Side-chain preferences of a nanobody designed against a Bacteroidota nucleotidyl transferase domain

The target is a polymerase nucleotidyl transferase domain-containing protein from Bacteroidota, possibly represented here by a single domain. The site is largely helical, with a hydrophobic patch bordered by charged residues.

Target sequence: MMKLIEDKLNDIIVLCKVHQVKSIALFGSTAKDTMHENSDIDFLVQFSDKIEVLDYADNYFSLLEKLEKLMGKKIDLVSRKSLKNPVLIEEIDRSKVDLYAA

Starting nanobody (VHH) sequence: DVQLVESGGGLVQPGGSLRLSCAASGFTLSTYTMGWFRQAPGKEREFIGAISSRNGFPFYAVSEWGRFTISRDNSKNTLYLQMNSLRPEDTAVYYCAATRDRYAYLPEDFDYWGQGTLVTVSS

Modelled complex:
């Protein structure tokens, strides 16, 4: 799993730039030692504060589609802005593996 | 009828600079995502960077940080690629491309292509 991410990292960064992503990280089983070849890839994203409201949904779904095509795997794409449970937020922040920040 | 015509290619020494132009006709350049690609012998076309129709600022492939600059002159309907600190591995045919897809960065995302201009970097 991490070899696949490393091999695709440059493309992930370009996708982030094109979609106005401020930061992207791995979390969940992808970020921990439970990664397996059949596992979904869990990405945590934060979009730029400058993104227009009407563009948010388009950027989110386009990024999801292009990441799935790039990685050849199902993607669980979670926006940090949508997280509300503080226990979950703290666990994610403790275990996440940062890939890119603008 | 949409046309893209690259120019400015040629032979340059390592460490040198070159400015490529892409003249667009048949459409308004600023309403399209405009990109630069290159293709070295025996390799796939490689993304260099683009200006998205959405935000108007250029973005670049990671490997081209700091050496290449994309710009456009809307009054001349022309896209530019300024290449500095050139190396032998920059030898390739350089292409400009256009599409309405604001998220485009792969060759298959682009609808219109120029004929290419050859850049040779050799000591």
């Amino acid at each position: 799993m991490m070899k696949l991410i490393e091999d695709k990292l440059n493309d992930i960064i370009v996708l982030c730039k094109v979609h106005q992503v401020k930061s992207i990280a791995l979390f969940g089983s992808t970020a921990k030692d439970t990664m397996h070849e059949n596992s979904d890839i869990d990405f945590l994203v934060q979009f730029s504060d400058k993104i227009e409201v009407l563009d948010y949904a388009d950027n989110y779904f386009s990024l999801l589609e292009k990441l799935e095509k790039l990685m050849g795997k199902k993607i669980d794409l979670v926006s940090r802005k949508s997280l509300k449970n503080p226990v979950l937020i703290e666990e994610i922040d403790r275990s996440k593996v940062d890939l890119y920040a603008a | 009828d949409v046309q893209l015509v690259e120019s400015g290619g040629g032979l340059v020494q390592p460490g040198g600079s070159l400015r490529l132009s892409c003249a667009a006709s048949g459409f308004t350049l600023s309403t399209y995502t405009m990109g630069w690609f290159r293709q070295a012998p025996g390799k796939e076309r490689e993304f260099i960077g683009a200006i998205s129709s959405r935000n108007g600022f250029p973005f670049y492939a990671v490997s081209e940080w700091g050496r290449f600059t994309i710009s456009r002159d809307n009054s001349k309907n022309t896209l530019y690629l300024q290449m500095n600190s050139l190396r032998p591995e920059d030898t390739a045919v350089y292409y400009c491309a256009a599409t309405r897809d604001r998220y485009a960065y792969l060759p298959e995302d682009f609808d219109y292509w120029g004929q290419g201009t050859l850049v040779t970097v050799s000591s």

Each chain is numbered sequentially, without an antibody numbering scheme. The structures and effects on binding are a prediction model's estimates, presumably plausible but never measured.

Initially, nanobody F47, F59 and Y105 cover the target patch of V14, L15 and V18, while nanobody R54 and R102 face acidic residues. Each round alters the parent sequence, the best design so far, and its substitutions are carried forward only if the predicted effect is positive.

Round 1 combines R102->N, L106->K and D109->E in CDR3. R102 forms salt bridges with target D55 and D58, L106 has no consistent partner, and D109 grazes target K66. The predicted effect is positive, and all three are kept. N102 merely brushes target V18 and K106 skims target D11 and L70, but E109 forms a salt bridge with target K66. Glutamate's longer reach may help, although its contribution is not isolated.

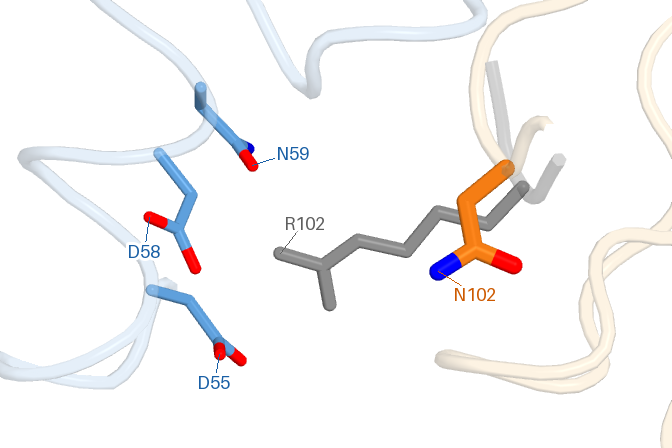
R102->N beside target D55, D58 and N59, with the old side chain gray, the new one orange and target residues blue. Here and below, any dashes link polar atoms that lie close in one sampled model; a bond that most other predictions lack is treated as absent in the text.

Round 2 introduces S52->G in CDR2 with T99->I and K106->L in CDR3. Of the old residues, only K106 reaches the target, lightly, at D11 and L70. The predicted effect is strongly negative, and no reliable binding arrangement emerges. The contacts do not explain this; altered loop shape is one possibility.

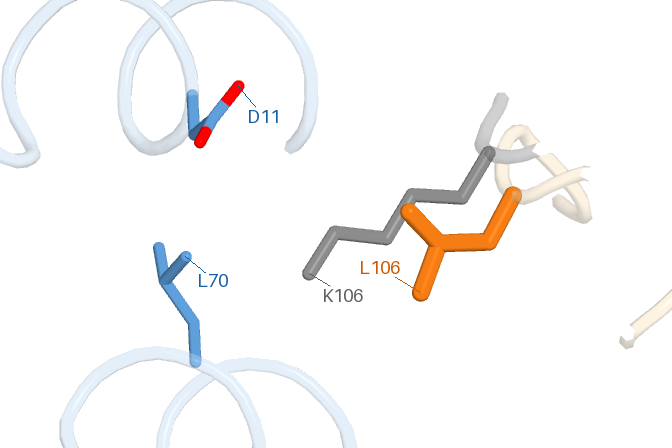
K106->L near target D11 and L70.

In round 3, N102->W replaces an asparagine that just reaches target V18. The predicted effect is neutral. Tryptophan only skims target V18 and D58, so its large ring probably finds little surface to cover.

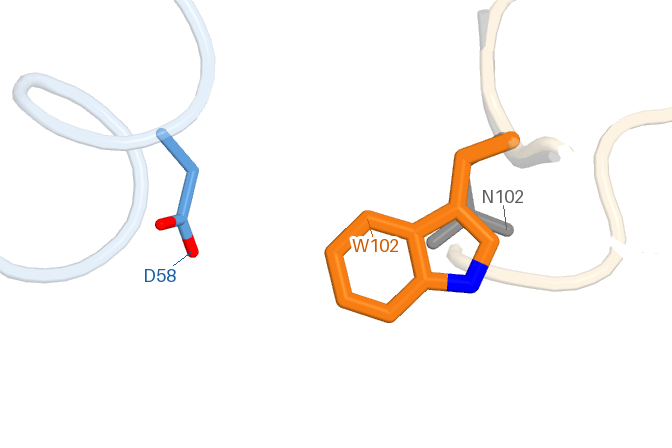
N102->W beside target D58.

Round 4 makes Y103->L in CDR3. The tyrosine nestles among target V18, H19, N59, S62 and K66, hydrogen bonding to the side chain and backbone of N59. A strongly negative predicted effect follows, with no dependable model of the complex. Leucine presumably can neither fill the ring's space nor replace its polar bonds.

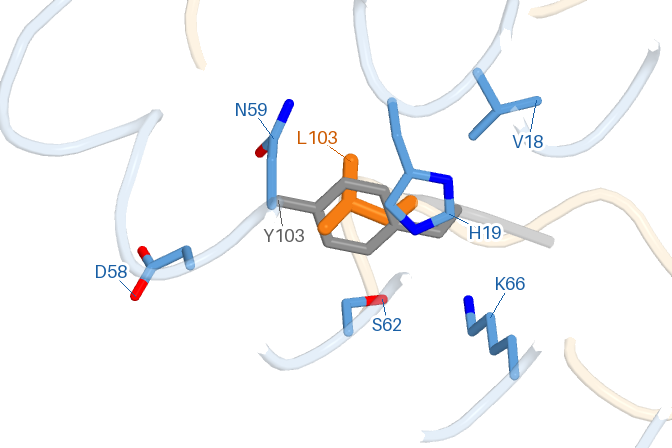
Y103->L among target V18, H19, N59, S62 and K66.

Round 5 pairs F59->D in CDR2 with Y105->N in CDR3. F59 rests against target V18, and Y105 against target D11, V14 and L15. The predicted effect is sharply negative, and the nanobody's placement becomes uncertain. Small polar residues probably cover this hydrophobic patch poorly, though either substitution could be responsible.

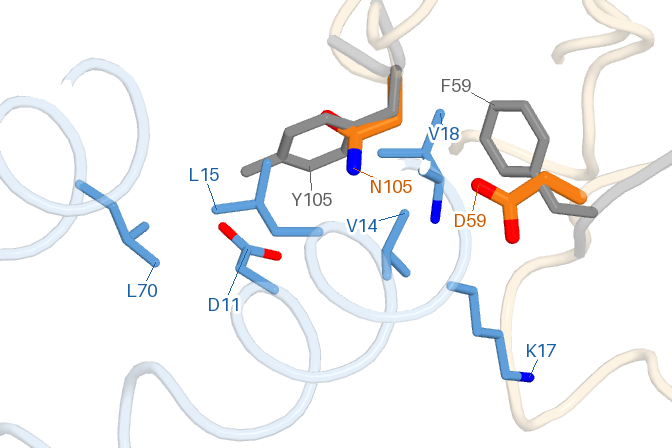
Y105->N and F59->D, overlaid on the parent's pose, near target D11, V14, L15 and V18.

Round 6 brings N55->H in CDR2 and D101->E in CDR3. N55 brushes target Q20, while D101 forms a salt bridge with target K66. Here the predicted effect is heavily negative. H55 leans on target Q20 and hydrogen bonds to the backbone of target V18, but E101 loses the salt bridge, and nanobody Y103 loses its bond to the backbone of target N59. The CDR3 losses seem to outweigh the CDR2 gains.

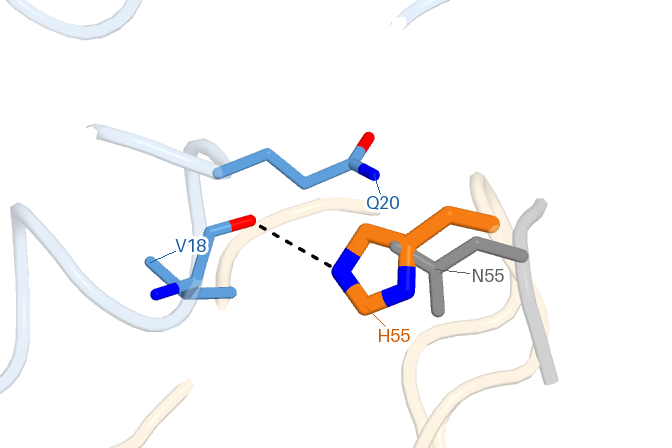
N55->H beside target V18 and Q20.

Round 7 applies Y103->N and Y105->I to the tyrosines centred on target N59 and on target V14 and L15, respectively. The predicted effect is large and negative, leaving no trustworthy complex. Given round 4, losing nanobody Y103 may suffice, so isoleucine cannot be judged separately.

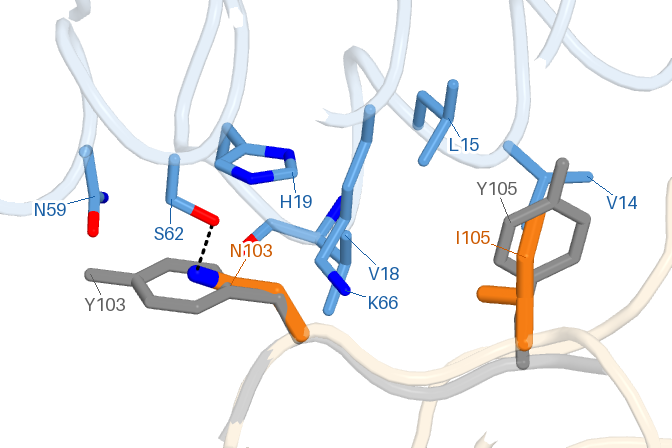
Y103->N and Y105->I against target V14, L15, H19 and N59.

Round 8 combines F59->L, D101->I and E109->H. F59 contacts target V18, and both acids pair with target K66. The predicted effect is strongly negative, with the binding geometry unresolved. Removing the negative charge around that lysine is a plausible cause, while leucine's share is unknown.

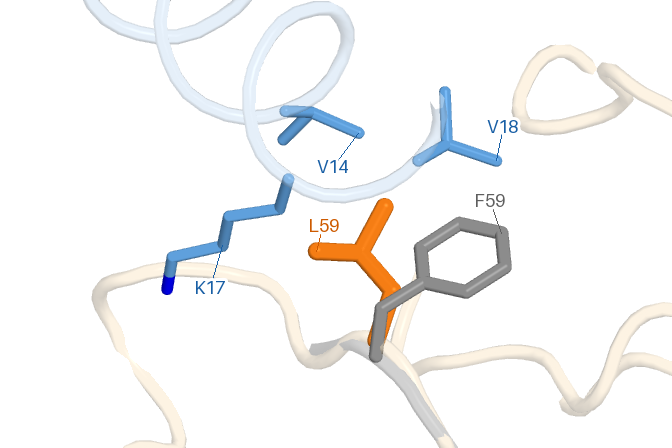
F59->L, overlaid on the parent's pose, near target V14, K17 and V18.

Round 9 tries N102->Y at the asparagine bordering target V18. The predicted effect is again neutral. Tyrosine makes the same glancing contact, suggesting that aromatic bulk adds little here.

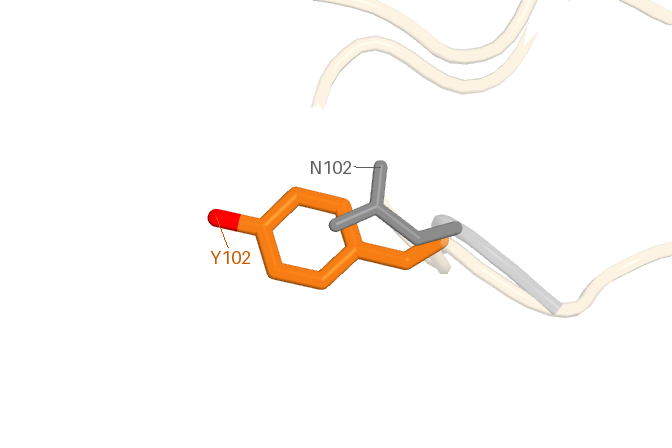
N102->Y, with no target residue close enough to be drawn.

Round 10 joins N102->R to Y105->F. N102 grazes target V18, and Y105 lies over target D11, V14 and L15. Together they have a positive predicted effect, and both enter the parent sequence. R102 regains its salt bridges with target D55 and D58, while F105 keeps the tyrosine's contacts. Charge pairing looks the likelier contributor, but this round does not separate the two.

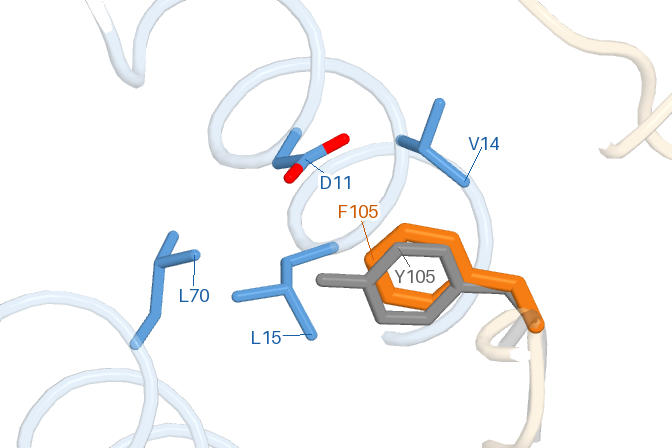
Y105->F over target D11, V14, L15 and L70.

In round 11, D101->A replaces the aspartate paired with target K66. The predicted effect is strongly negative, and the nanobody can no longer be placed reliably. This isolates the aspartate's importance, which probably reflects its salt bridge and perhaps a role in shaping CDR3.

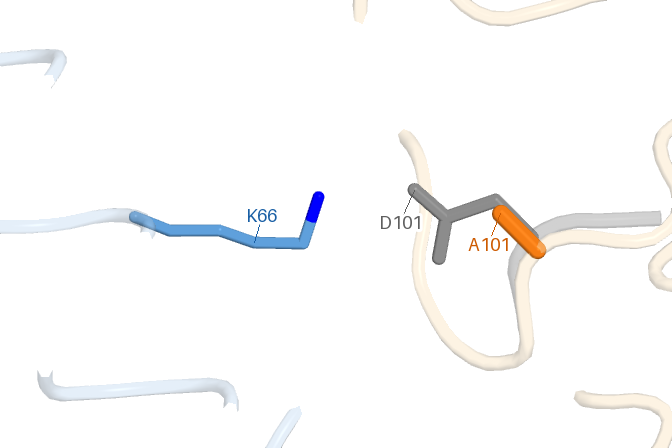
D101->A beside target K66.

Round 12 makes F59->V, where the phenylalanine now touches target V14 and V18. The predicted effect is positive, so valine joins the parent sequence. It sits against target K17 and V18, and its compact, branched shape may fit this helix better than a ring does.

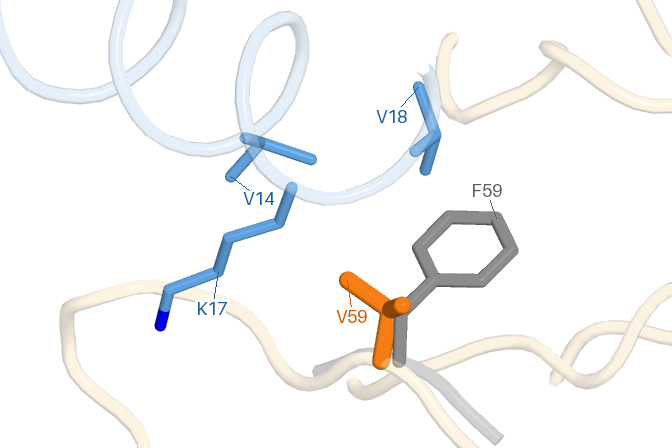
F59->V against target V14, K17 and V18.

Round 13 couples D101->Y, at the salt bridge to target K66, with F105->R, over target D11, V14 and L15. Their predicted effect is severely negative, and no convincing arrangement is found. Losing the aspartate could account for this, and a charge on the hydrophobic patch may add to it.

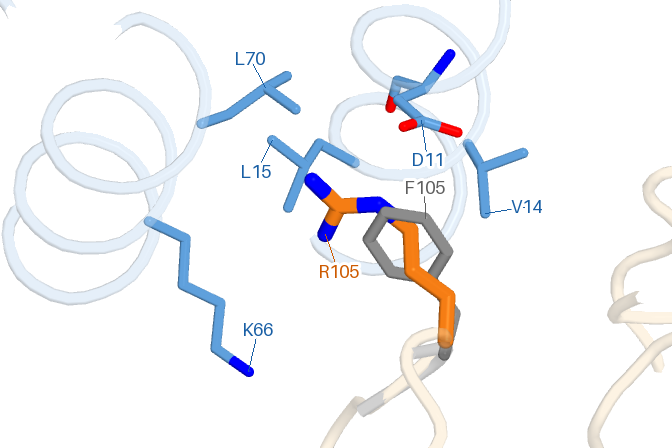
F105->R, overlaid on the parent's pose, near target D11, V14 and L15.

Round 14 introduces D101->E, Y103->T and E109->Q, altering both partners of target K66 and the ring bonded to target N59. The predicted effect is strongly negative, with the complex left uncertain. Threonine is probably too small to replace the ring and glutamine lacks a charge, but the individual costs are unknown.

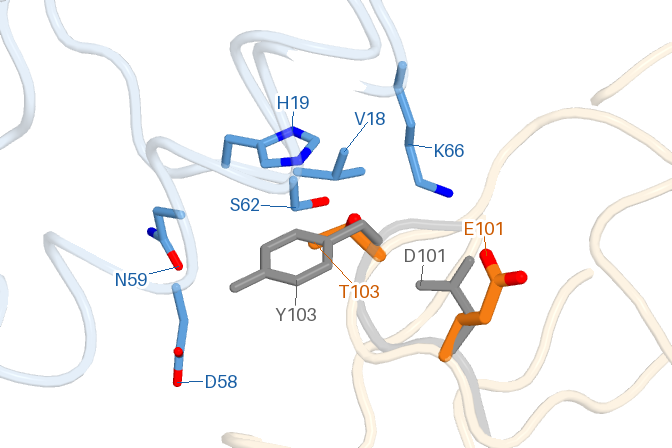
Y103->T and D101->E, overlaid on the parent's pose, near target H19, N59, S62 and K66.

Round 15 applies F105->Y to the ring covering target D11, V14 and L15. The predicted effect is neutral, and the same contacts persist. The hydroxyl seems immaterial, which points to nanobody R102 as the likelier source of the gain in round 10.

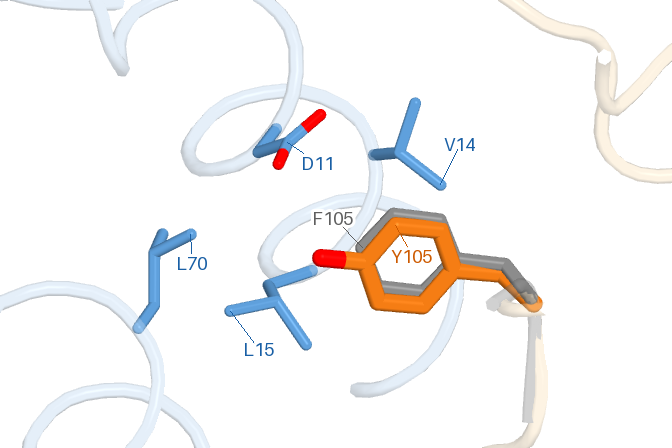
F105->Y over target D11, V14, L15 and L70.

Round 16 combines R54->Y in CDR2 with R102->N and F105->L. R54 pairs with target D55, R102 with target D55 and D58, and F105 covers target D11, V14 and L15. The predicted effect is negative. Y54 meets target Q20, D55 and N59, hydrogen bonding to the last; N102 has no lasting contact; and L105 shifts to target V14, L15 and V18. Nanobody V62 also loses target I13, and nanobody K106 loses a salt bridge that the parent makes with target D11. The new packing apparently fails to offset the lost charge pairs.

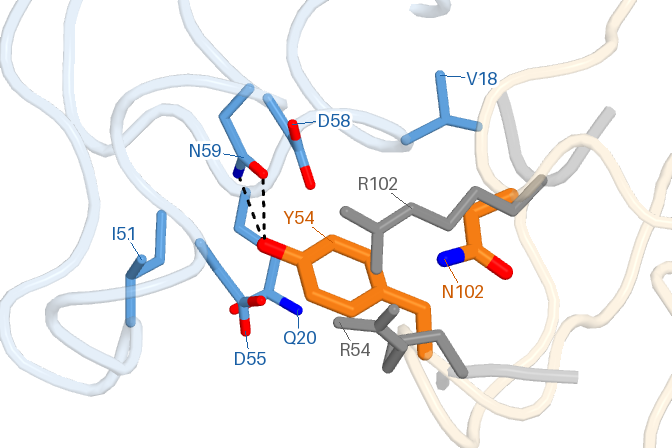
R54->Y and R102->N near target Q20, D55, D58 and N59.

Round 17 makes D101->Y, Y103->F and E109->D, changing the acids paired with target K66 and the tyrosine bonded to target N59. A large negative predicted effect results. Y101 rests on target K66 and hydrogen bonds to target S62, while D109 scarcely reaches the lysine. F103 retains most of the tyrosine's packing but none of its hydrogen bonds. Packing alone seems unable to replace these polar interactions.

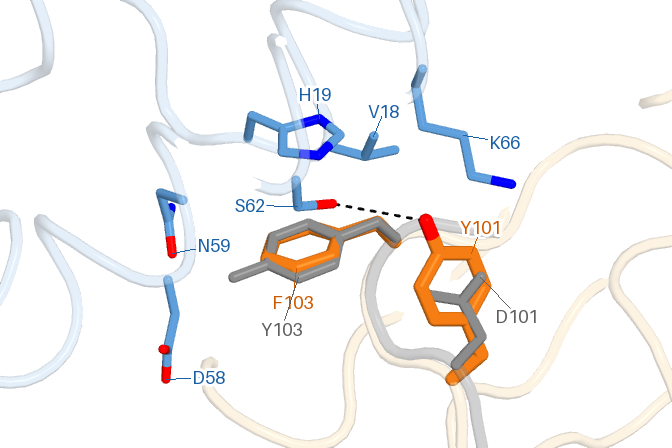
Y103->F and D101->Y among target H19, N59, S62 and K66.

In round 18, R102->H replaces the arginine bridging to target D55 and D58. The predicted effect is neutral. Histidine makes no persistent contact, but nanobody R54 gains a salt bridge with target D58, nanobody N55 hydrogen bonds to target Q20, and the backbone of nanobody Y103 bonds to target K66. These adjustments may compensate for the missing arginine.

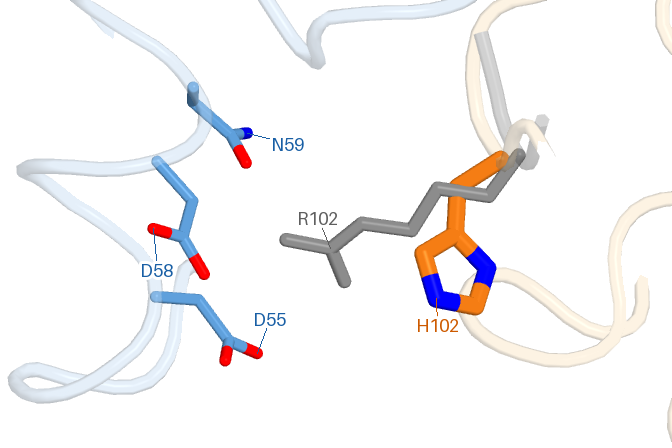
R102->H beside target D55, D58 and N59.

The highest-ranked variant is the parent sequence from round 12. It differs from the start by F59->V, Y105->F, L106->K and D109->E, whose combined predicted effect is strongly positive.

Its sequence: DVQLVESGGGLVQPGGSLRLSCAASGFTLSTYTMGWFRQAPGKEREFIGAISSRNGFPVYAVSEWGRFTISRDNSKNTLYLQMNSLRPEDTAVYYCAATRDRYAFKPEEFDYWGQGTLVTVSS

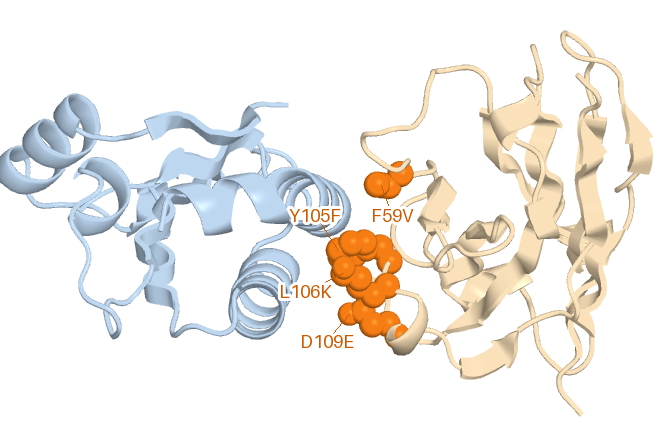
The whole final complex, with the target pale blue, the nanobody pale orange and side chains that differ from the start as orange spheres.

Against this target, the predictions favor a binder anchored by Y103, whose ring and hydroxyl suit the surface around target N59, and by D101, which joins binder E109 in pairing with target K66. Along the helix bearing target V14 and V18, they favor phenylalanine or tyrosine at binder position 105 and a compact valine at 59, alongside the unvaried framework residues F47 and V62. Basic side chains suit the acidic edges, with binder K106 at target D11 and binder R54 and R102 around target D55 and D58, although position 102 is tolerant and histidine serves about as well. The predictions argue most clearly against replacing binder Y103 or D101 and, on evidence from combined substitutions only, against small polar or charged side chains at binder positions 59 and 105.